# Designing a minibinder against a DUF4136 protein

The surface covered by the binder was an exposed β-strand edge, with the adjoining sheet face and nearby loops, on a DUF4136 domain-containing protein from Bryocella elongata. All structures and binding effects described here were computed, not measured.

Target sequence: MWRLCLLVLLLPLCAQAHAQAACPWMTNGTAAKALGGDVTVIVRVSGGAGTCDFLRDAGKGSEGRTPEESDRLMIQVSPLPPKECVTGEPVVGIGEDSLYCTSTFDGMQREIIRGRVRETYFVVILSSDTKGATSRTTARANLEQAAEQIAGNLF

Starting binder, 67 residues: DDEIVYFQRGDDVLTVQYDPAGPSFRQNARNPDLFRDLERRLRRARSLEEFLRILDDFYRDFLRRRR

Backbone model:
Amino acid sequence: MWRLCLLVLLLPLCAQAHAQAACPWMTNGTAAKALGGDVTVIVRVSGGAGTCDFLRDAGKGSEGRTPEESDRLMIQVSPLPPKECVTGEPVVGIGEDSLYCTSTFDGMQREIIRGRVRETYFVVILSSDTKGATSRTTARANLEQAAEQIAGNLF
Amino acid sequence: DDEIVYFQRGDDVLTVQYDPAGPSFRQNARNPDLFRDLERRLRRARSLEEFLRILDDFYRDFLRRRR
């Protein structure tokens, strides 16, 4: 009698956990760690594919900034191979055929991992201001953590 | 194929799902009027292309205002 009442109370709580839907492949917390602060999140998903954009809220200093001027983590998931990072350093243990690349674009440093899980491709791009750049070792570690989470959610 | 779009900044959340029969909205925001004009414009969109254009315009304004 007593134990059955406790089981009934737990079931409704578990059901509520299924209603949360943000980025399907990665948590806000992972993005916030990689970007060093709170994030604004924009998700666009169709048919199990799409994009997640995480933009760092820089508090007072972020006023008037465009998305292109903000530190940013972008995820793209698609059945089609991405255009980014077609050659790069192999990454072991994160999905299949995974590559790591870097580039510089319009004053932003980009750290990129692309990979695949079965028939689904992913790319994750961490963009940061080159003037205040975090250590490349730290940035890569955060990006690999993001890529591991993305790959794990594609299984 | 349905499109799902999600916006979040702090505690202000909007979820939009595109359906040919009409879009559906779910929101949780401190100011319930925050997404009202967006929802009105999205209901009047006549194509997926127009729908996405309205979202892109809102997204840029939303981020620019920082409120």
């Amino acid at each position: 009698m007593w134990r059955l009442c406790l089981l009934v109370l737990l079931l409704p709580l578990c059901a509520q956990a299924h209603a949360q839907a943000a980025c399907p492949w990665m948590t806000n917390g992972t993005a916030a760690k990689a970007l060093g602060g709170d994030v604004t999140v924009i998700v666009r998903v169709s048919g199990g594919a799409g994009t997640c954009d995480f933009l760092r809220d820089a508090g007072k200093g972020s006023e008037g900034r465009t998305p292109e001027e903000s530190d940013r983590l972008m995820i793209q998931v698609s059945p089609l191979p991405p255009k980014e990072c077609v050659t790069g350093e192999p990454v072991v243990g994160i999905g299949e055929d995974s590559l790591y690349c870097t580039s510089t674009f319009d004053g932003m440093q980009r750290e990129i991992i692309r990979g695949r899980v079965r028939e689904t491709y992913f790319v994750v791009i961490l963009s940061s201001d080159t003037k205040g750049a975090t250590s490349r070792t730290t940035a890569r570690a955060n990006l690999e953590q993001a890529a591991e989470q993305i790959a794990g959610n594609l299984f | 194929d349905d499109e799902i779009v999600y916006f979040q900044r702090g505690d202000d959340v909007l979820t939009v799902q595109y359906d040919p029969a009409g879009p559906s909205f779910r929101q949780n925001a401190r100011n319930p009027d925050l997404f009202r004009d967006l929802e009105r414009r999205l209901r009047r969109a006549r194509s997926l292309e127009e729908f996405l254009r309205i979202l892109d315009d809102f997204y840029r304004d939303f981020l620019r205002r920082r409120r």

The binder's first strand paired with target Val41, Val43 and Val45, while its second helix lay across target Ile42, Arg44, Leu55 and Pro67. Each variant was made from the best design so far, the incumbent, and compared with it.

## 1. D1L/L52M

Binder Asp1 grazed target Ser46, and helix residue Leu52 rested against target Arg44. In the prediction, the replacements neither helped nor hurt binding, so the starting design stayed. Leu1 found no lasting partner, while Met52, similarly hydrophobic, took over the Arg44 contact.

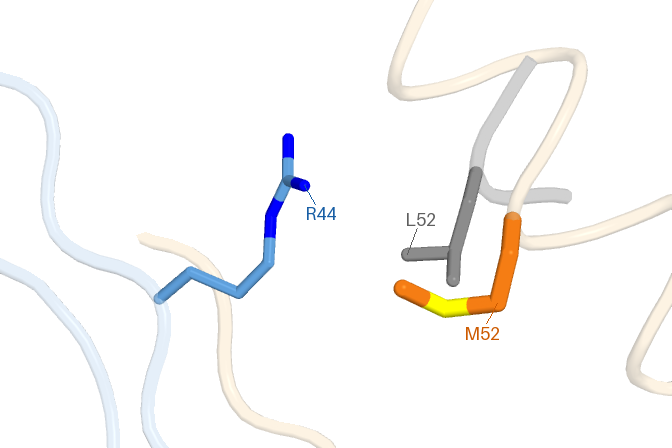
L52M beside target Arg44, with the old side chain gray, the new one orange and target residues blue. Each close-up shows one of several predicted models, with close polar atoms joined by dashes; the description keeps to bonds found in a majority of the models.

## 2. L63Y

Binder Leu63, in the second helix, touched target Ile42, Leu55 and Pro67. Predicted recognition of the target was better in this variant, which became the incumbent.

Tyr63 left Ile42 but kept the others, reached target Thr40, Thr66 and Ser70, and hydrogen-bonded to Ser70 and the Arg56 backbone. Binder Arg64 also met target Gly64. A ring with a polar tip probably suited this partly hydrophobic, partly polar patch.

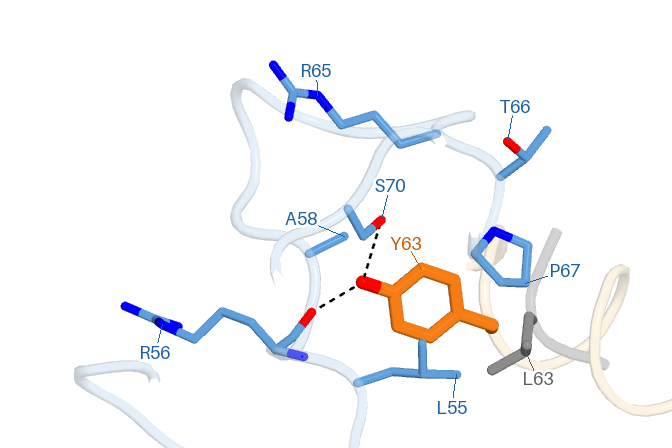
L63Y among target Leu55, Arg56, Thr66, Pro67 and Ser70.

## 3. N28E/Y59F

Binder Asn28, in the third strand, had no stable target contact, while helix residue Tyr59 lay against target Ile42 and Pro67. The pair was expected to improve binding and was carried forward.

Glu28 stayed clear of the target, and Phe59 retained only Ile42. Shedding a hydroxyl may have suited that nonpolar neighbor, but neither replacement was tested alone.

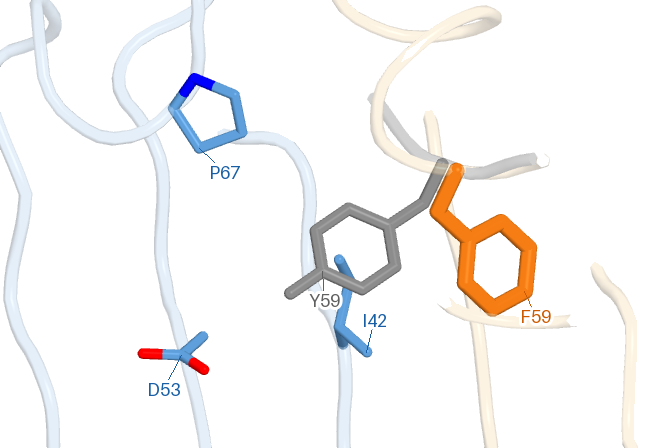
Y59F with target Ile42, Asp53 and Pro67.

## 4. E3V/I4T/G22T

In the binder's first strand, Glu3 brushed target Arg44, Val45 and Ser46, and Ile4 paired with the Val45 backbone; loop residue Gly22 had no regular partner. This mutant was predicted to bind far more avidly and became the incumbent.

Thr4 kept the pairing, Val3 made only glancing contact, Thr22 stayed away, and binder Asp1 gained target Gly47. These small shifts hardly explained the gain, though valine's preference for strands may have contributed.

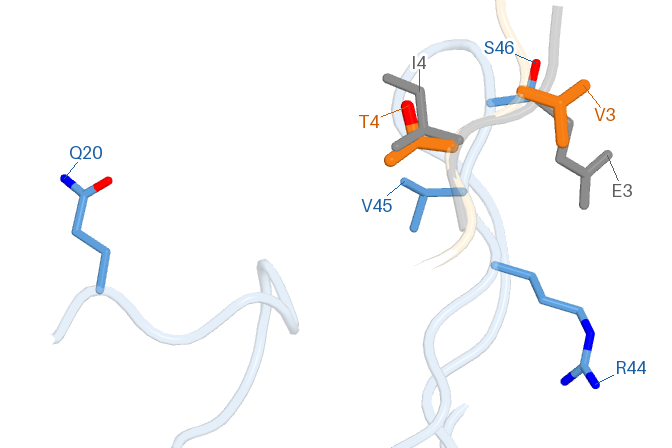
I4T and E3V near target Arg44, Val45 and Ser46.

## 5. Y63R/R64K/R65L

Binder Tyr63 held its patch around target Leu55 and Ser70, Arg64 touched target Gly64 and Thr66, and Arg65 had no lasting contact. These replacements hurt computed binding and were dropped.

Arg63 kept only Leu55, Lys64 and Leu65 had no stable partners, and binder Arg60 lost target Pro67 and its salt bridge to Glu68. The helix end apparently loosened, though no single replacement could be blamed.

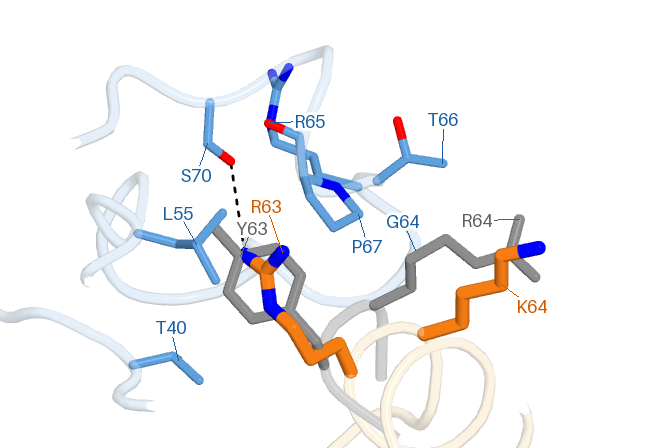
Y63R and R64K near target Leu55, Gly64, Thr66 and Pro67.

## 6. V13A

Binder Val13, in the second strand, sat outside the interface. Modelled recognition was intact, and the incumbent remained. Ala13 was also out of contact, which probably explained the tolerance.

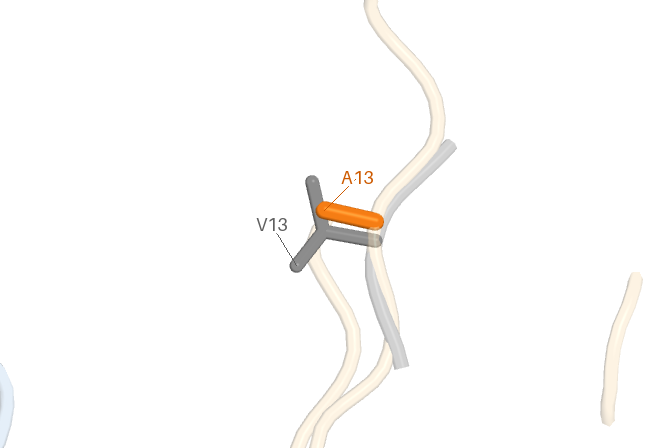
V13A, with no target residue near enough to draw.

## 7. T4D/Y6H/R64K

Binder Thr4 and Tyr6 paired with target Val45 and Val43, Tyr6 also touched Ala22, and Arg64 met target Gly64 and Thr66. The replacements were expected to leave binding as it was and were not kept.

All these contacts survived, and Lys64 added target Arg65. Backbone hydrogen bonds need no particular side chain, which likely allowed this latitude.

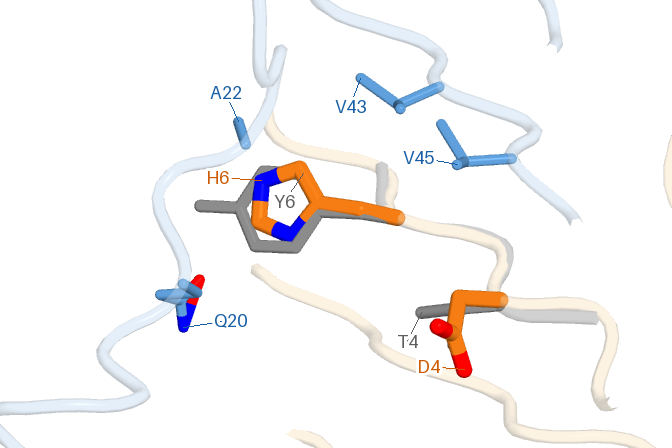
Y6H and T4D near target Ala22, Val43 and Val45, with the old binder laid onto the new pose.

## 8. V3W/T4Q/F7K

Along the binder's first strand, Val3 skimmed target Val45 and Ser46, Thr4 paired with Val45, and Phe7 covered Thr40 and Ile42. The mutant was predicted to bind much less avidly and was discarded.

No reliable binding arrangement emerged, so new contacts could not be assigned. Placing charged lysine against hydrophobic Ile42 was one plausible cause.

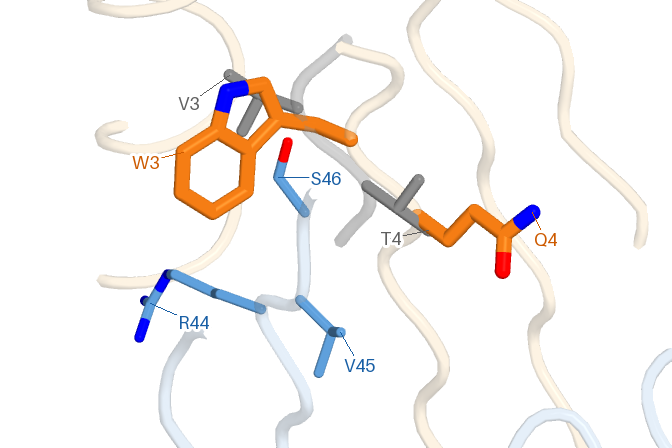
T4Q and V3W with target Arg44, Val45 and Ser46.

## 9. R9V/R65A

Binder Arg9, in the first strand, leaned on target Thr40, while Arg65 had no settled partner. The pair greatly hurt predicted binding, and the incumbent stood.

Val9 still touched Thr40, and Ala65 remained free. Binder Tyr6 gained target Val41, but Asp1 lost Gly47, and Arg64 lost Thr66 and its backbone bond to Gly64. Removing positive charge near target Asp57 may have mattered, though the contacts left the size of the drop unexplained.

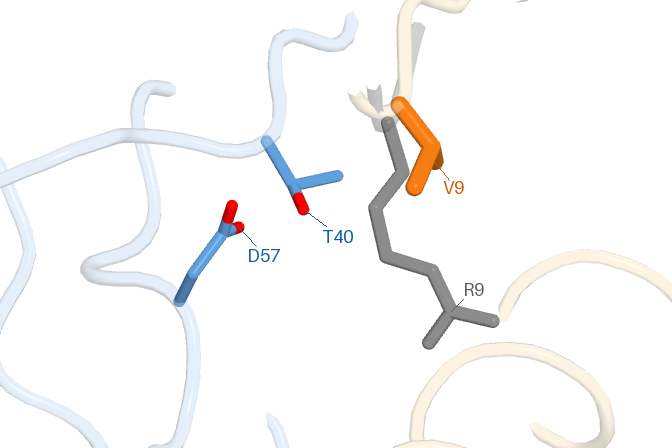
R9V beside target Thr40 and Asp57.

## 10. V5G/R60K

Binder strand residue Val5 lay against target Arg44, while helix residue Arg60 touched Pro67 and formed a salt bridge with Glu68. Computed recognition was far poorer, and the variant was rejected.

The binder shifted: Gly5 only grazed target Val43, Lys60 lost both partners, and binder Arg66 left target Glu63. Glycine may have destabilized the strand, or lysine may have failed to reproduce arginine's reach.

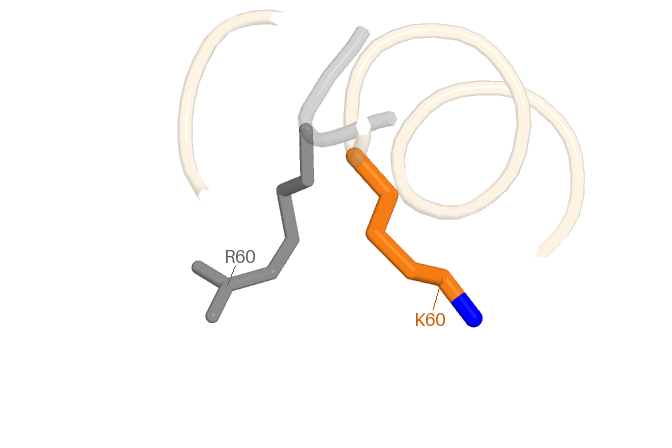
R60K, with the old binder laid onto the new pose and no target residue near enough to draw.

## 11. Q8R/R9E

Binder Gln8 hydrogen-bonded to target Asn28 and paired with Val41, while Arg9 touched Thr40. These replacements were expected to weaken binding and were set aside.

Arg8 kept the pairing but lost Asn28. Glu9 kept Thr40 but approached target Asp57, probably causing repulsion. Binder Tyr6 gained target Val41, while Arg60 lost Pro67 and Arg66 lost Glu63.

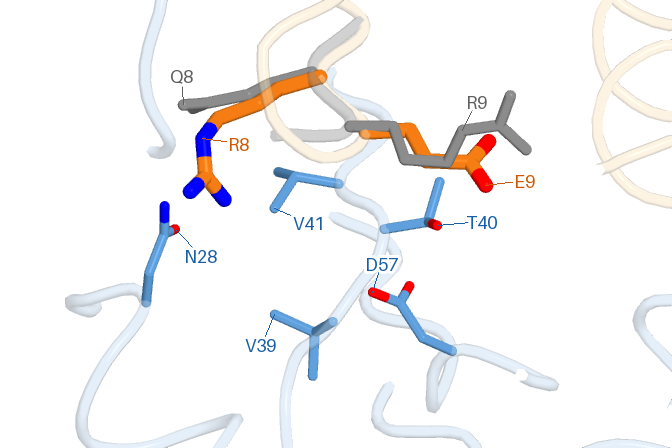
Q8R and R9E near target Asn28, Thr40, Val41 and Asp57.

## 12. D2L

Binder loop residue Asp2 hydrogen-bonded through its backbone to target Ser46. The mutant was predicted to bind much like the incumbent, which stayed. Leu2 made the same bond, suggesting the side chain mattered little.

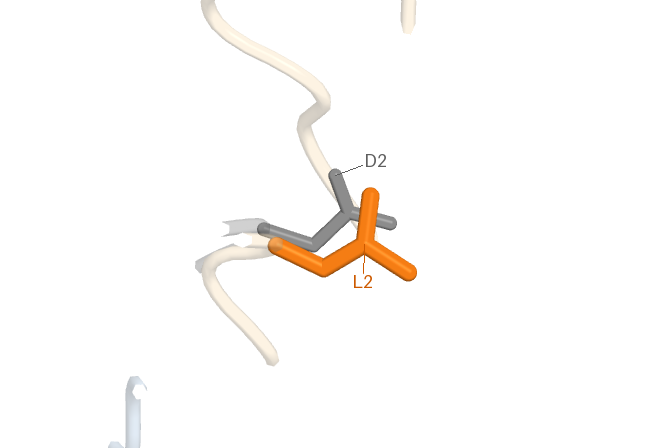
D2L, with no target residue within drawing range.

## 13. F7I/R66P

Binder Phe7 covered target Thr40 and Ile42, and loop residue Arg66 formed a salt bridge with target Glu63. The pair helped predicted binding and gave a new incumbent.

Ile7 kept Ile42, and Pro66 had no lasting contact. Binder Val5 gained target Ile42, Tyr6 gained Val41, and Phe59 gained Thr40. The smaller, strand-favoring isoleucine may have let its neighbors settle closer, although proline's contribution was not separated.

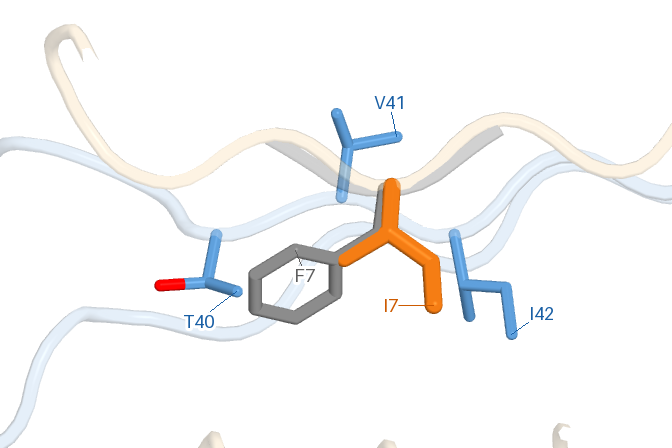
F7I against target Thr40, Val41 and Ile42.

## 14. Q8K/F59T

Binder Gln8 bonded to target Asn28 and Val41, while Phe59 by now spanned Thr40, Val41, Ile42 and Leu55. Modelled recognition was much poorer, so the incumbent remained.

Lys8 lost Asn28, and Thr59 retained only Ile42. Binder Val5 and Ile7 both left Ile42, and Arg60 left Pro67. The hydrophobic cluster probably loosened without the ring, and the missing hydrogen bond may have added to the cost.

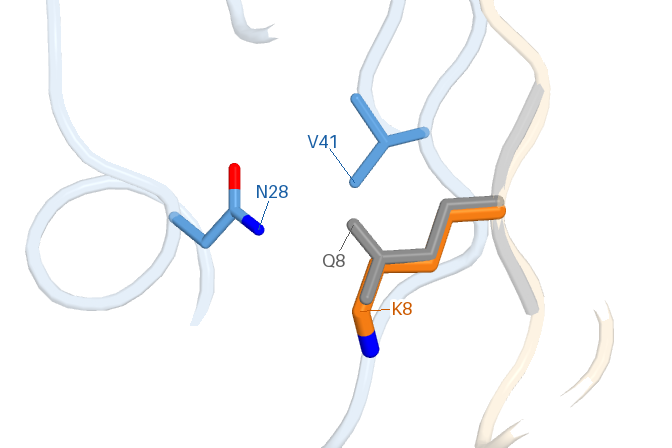
Q8K beside target Asn28 and Val41.

## 15. Y6I/Y63I

Binder Tyr6 touched target Ala21, Ala22, Val41 and Val43, while Tyr63 occupied its patch around Leu55 and Ser70. The pair was expected to leave binding about the same and was not adopted.

Ile6 kept Ala22 and the Val43 backbone pairing. Ile63 touched only Thr40 and Pro67, without hydrogen bonds, while binder Phe62 gained target Thr40. Repacking may have compensated; tyrosine was apparently not indispensable at either position.

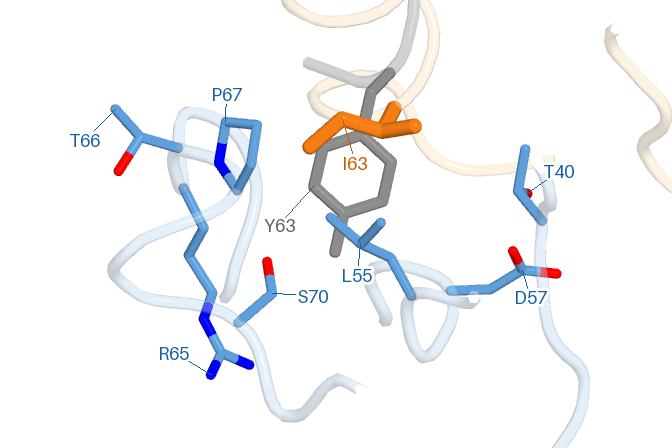
Y63I near target Thr40, Leu55, Pro67 and Ser70.

## 16. E28L/F62L

Binder Glu28 brushed target Ala19, and helix residue Phe62 only skimmed target Thr40. The mutant was predicted to bind far less avidly and was dropped.

Leu28 lost contact and Leu62 settled on Thr40, but the binder shifted: Asp1 lost target Gly47, Val5 lost Ile42, and Phe59 lost Thr40. One of the old residues may have supported the binder's own shape.

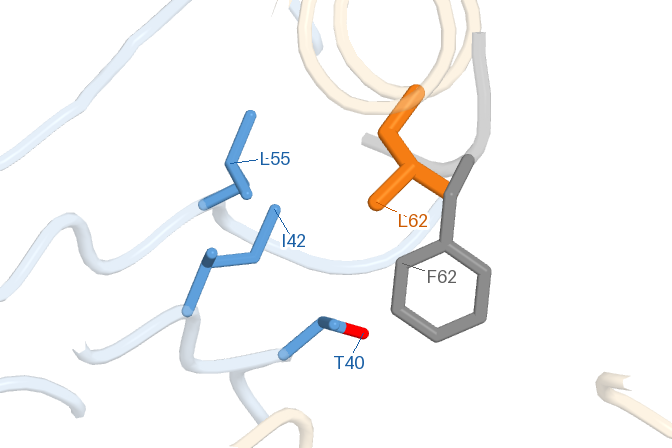
F62L near target Thr40, Ile42 and Leu55, with the old binder laid onto the new pose.

## 17. F59V

Binder Phe59 reached from the helix to target Thr40, Val41, Ile42 and Leu55. Its replacement severely hurt computed binding and was not kept.

Val59 touched only Ile42. Binder Val5 lost Ile42, and Arg64 lost a hydrogen bond to target Gly64. Valine, though hydrophobic, was probably too small for the space and, like threonine, poorly suited to a helix.

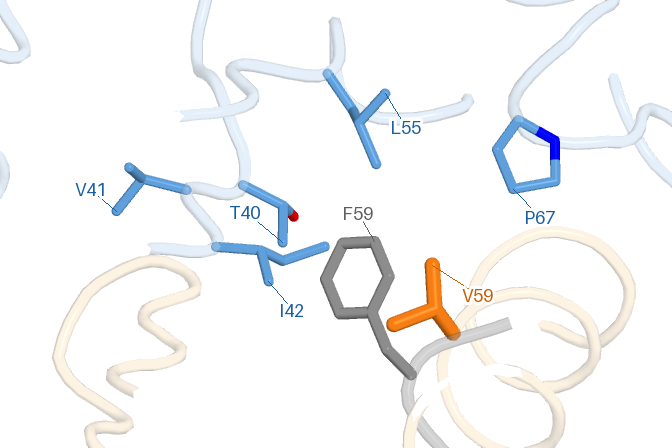
F59V among target Thr40, Val41, Ile42, Leu55 and Pro67.

## What the predictions favored

The best design was variant 13, carrying E3V/I4T/F7I/G22T/N28E/Y59F/L63Y/R66P. It had a confidently modelled interface and was predicted to bind far better than the start.

Final sequence: DDVTVYIQRGDDVLTVQYDPATPSFRQEARNPDLFRDLERRLRRARSLEEFLRILDDFFRDFYRRPR

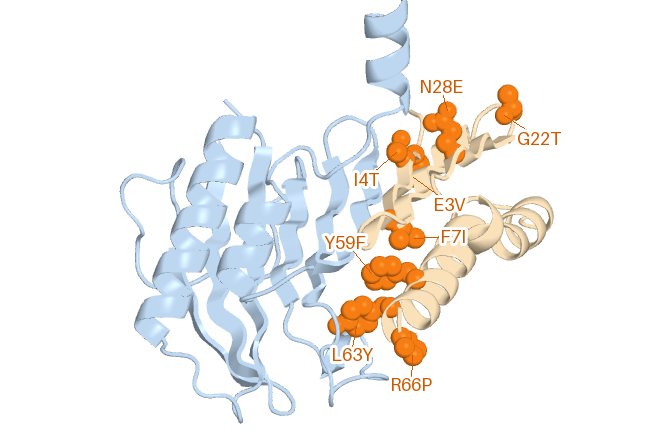
The final complex, with the target pale blue, the binder pale orange and side chains differing from the start as orange spheres.

The predictions favored a binder strand pairing through positions 4, 6 and 8 with target Val45, Val43 and Val41. Positions 2, 4 and 6 accepted varied side chains. Around target Ile42, they favored hydrophobic residues at binder positions 5 and 7 and, most clearly, an aromatic ring at 59. Tyrosine at 63 beat leucine, although isoleucine was tolerated alongside Y6I.

At the rim, the favored designs kept binder Gln8 for target Asn28, Arg9 beside Thr40, Arg60 for Glu68, and Asp56, never varied, for Arg44.

The predictions argued most directly against a small side chain at binder position 59. Combined replacements also cautioned, less certainly, against glycine at 5, lysine at 7, positive charge at 8, valine or glutamate at 9, arginine at 63, and replacing Glu28 and Phe62 together with leucine.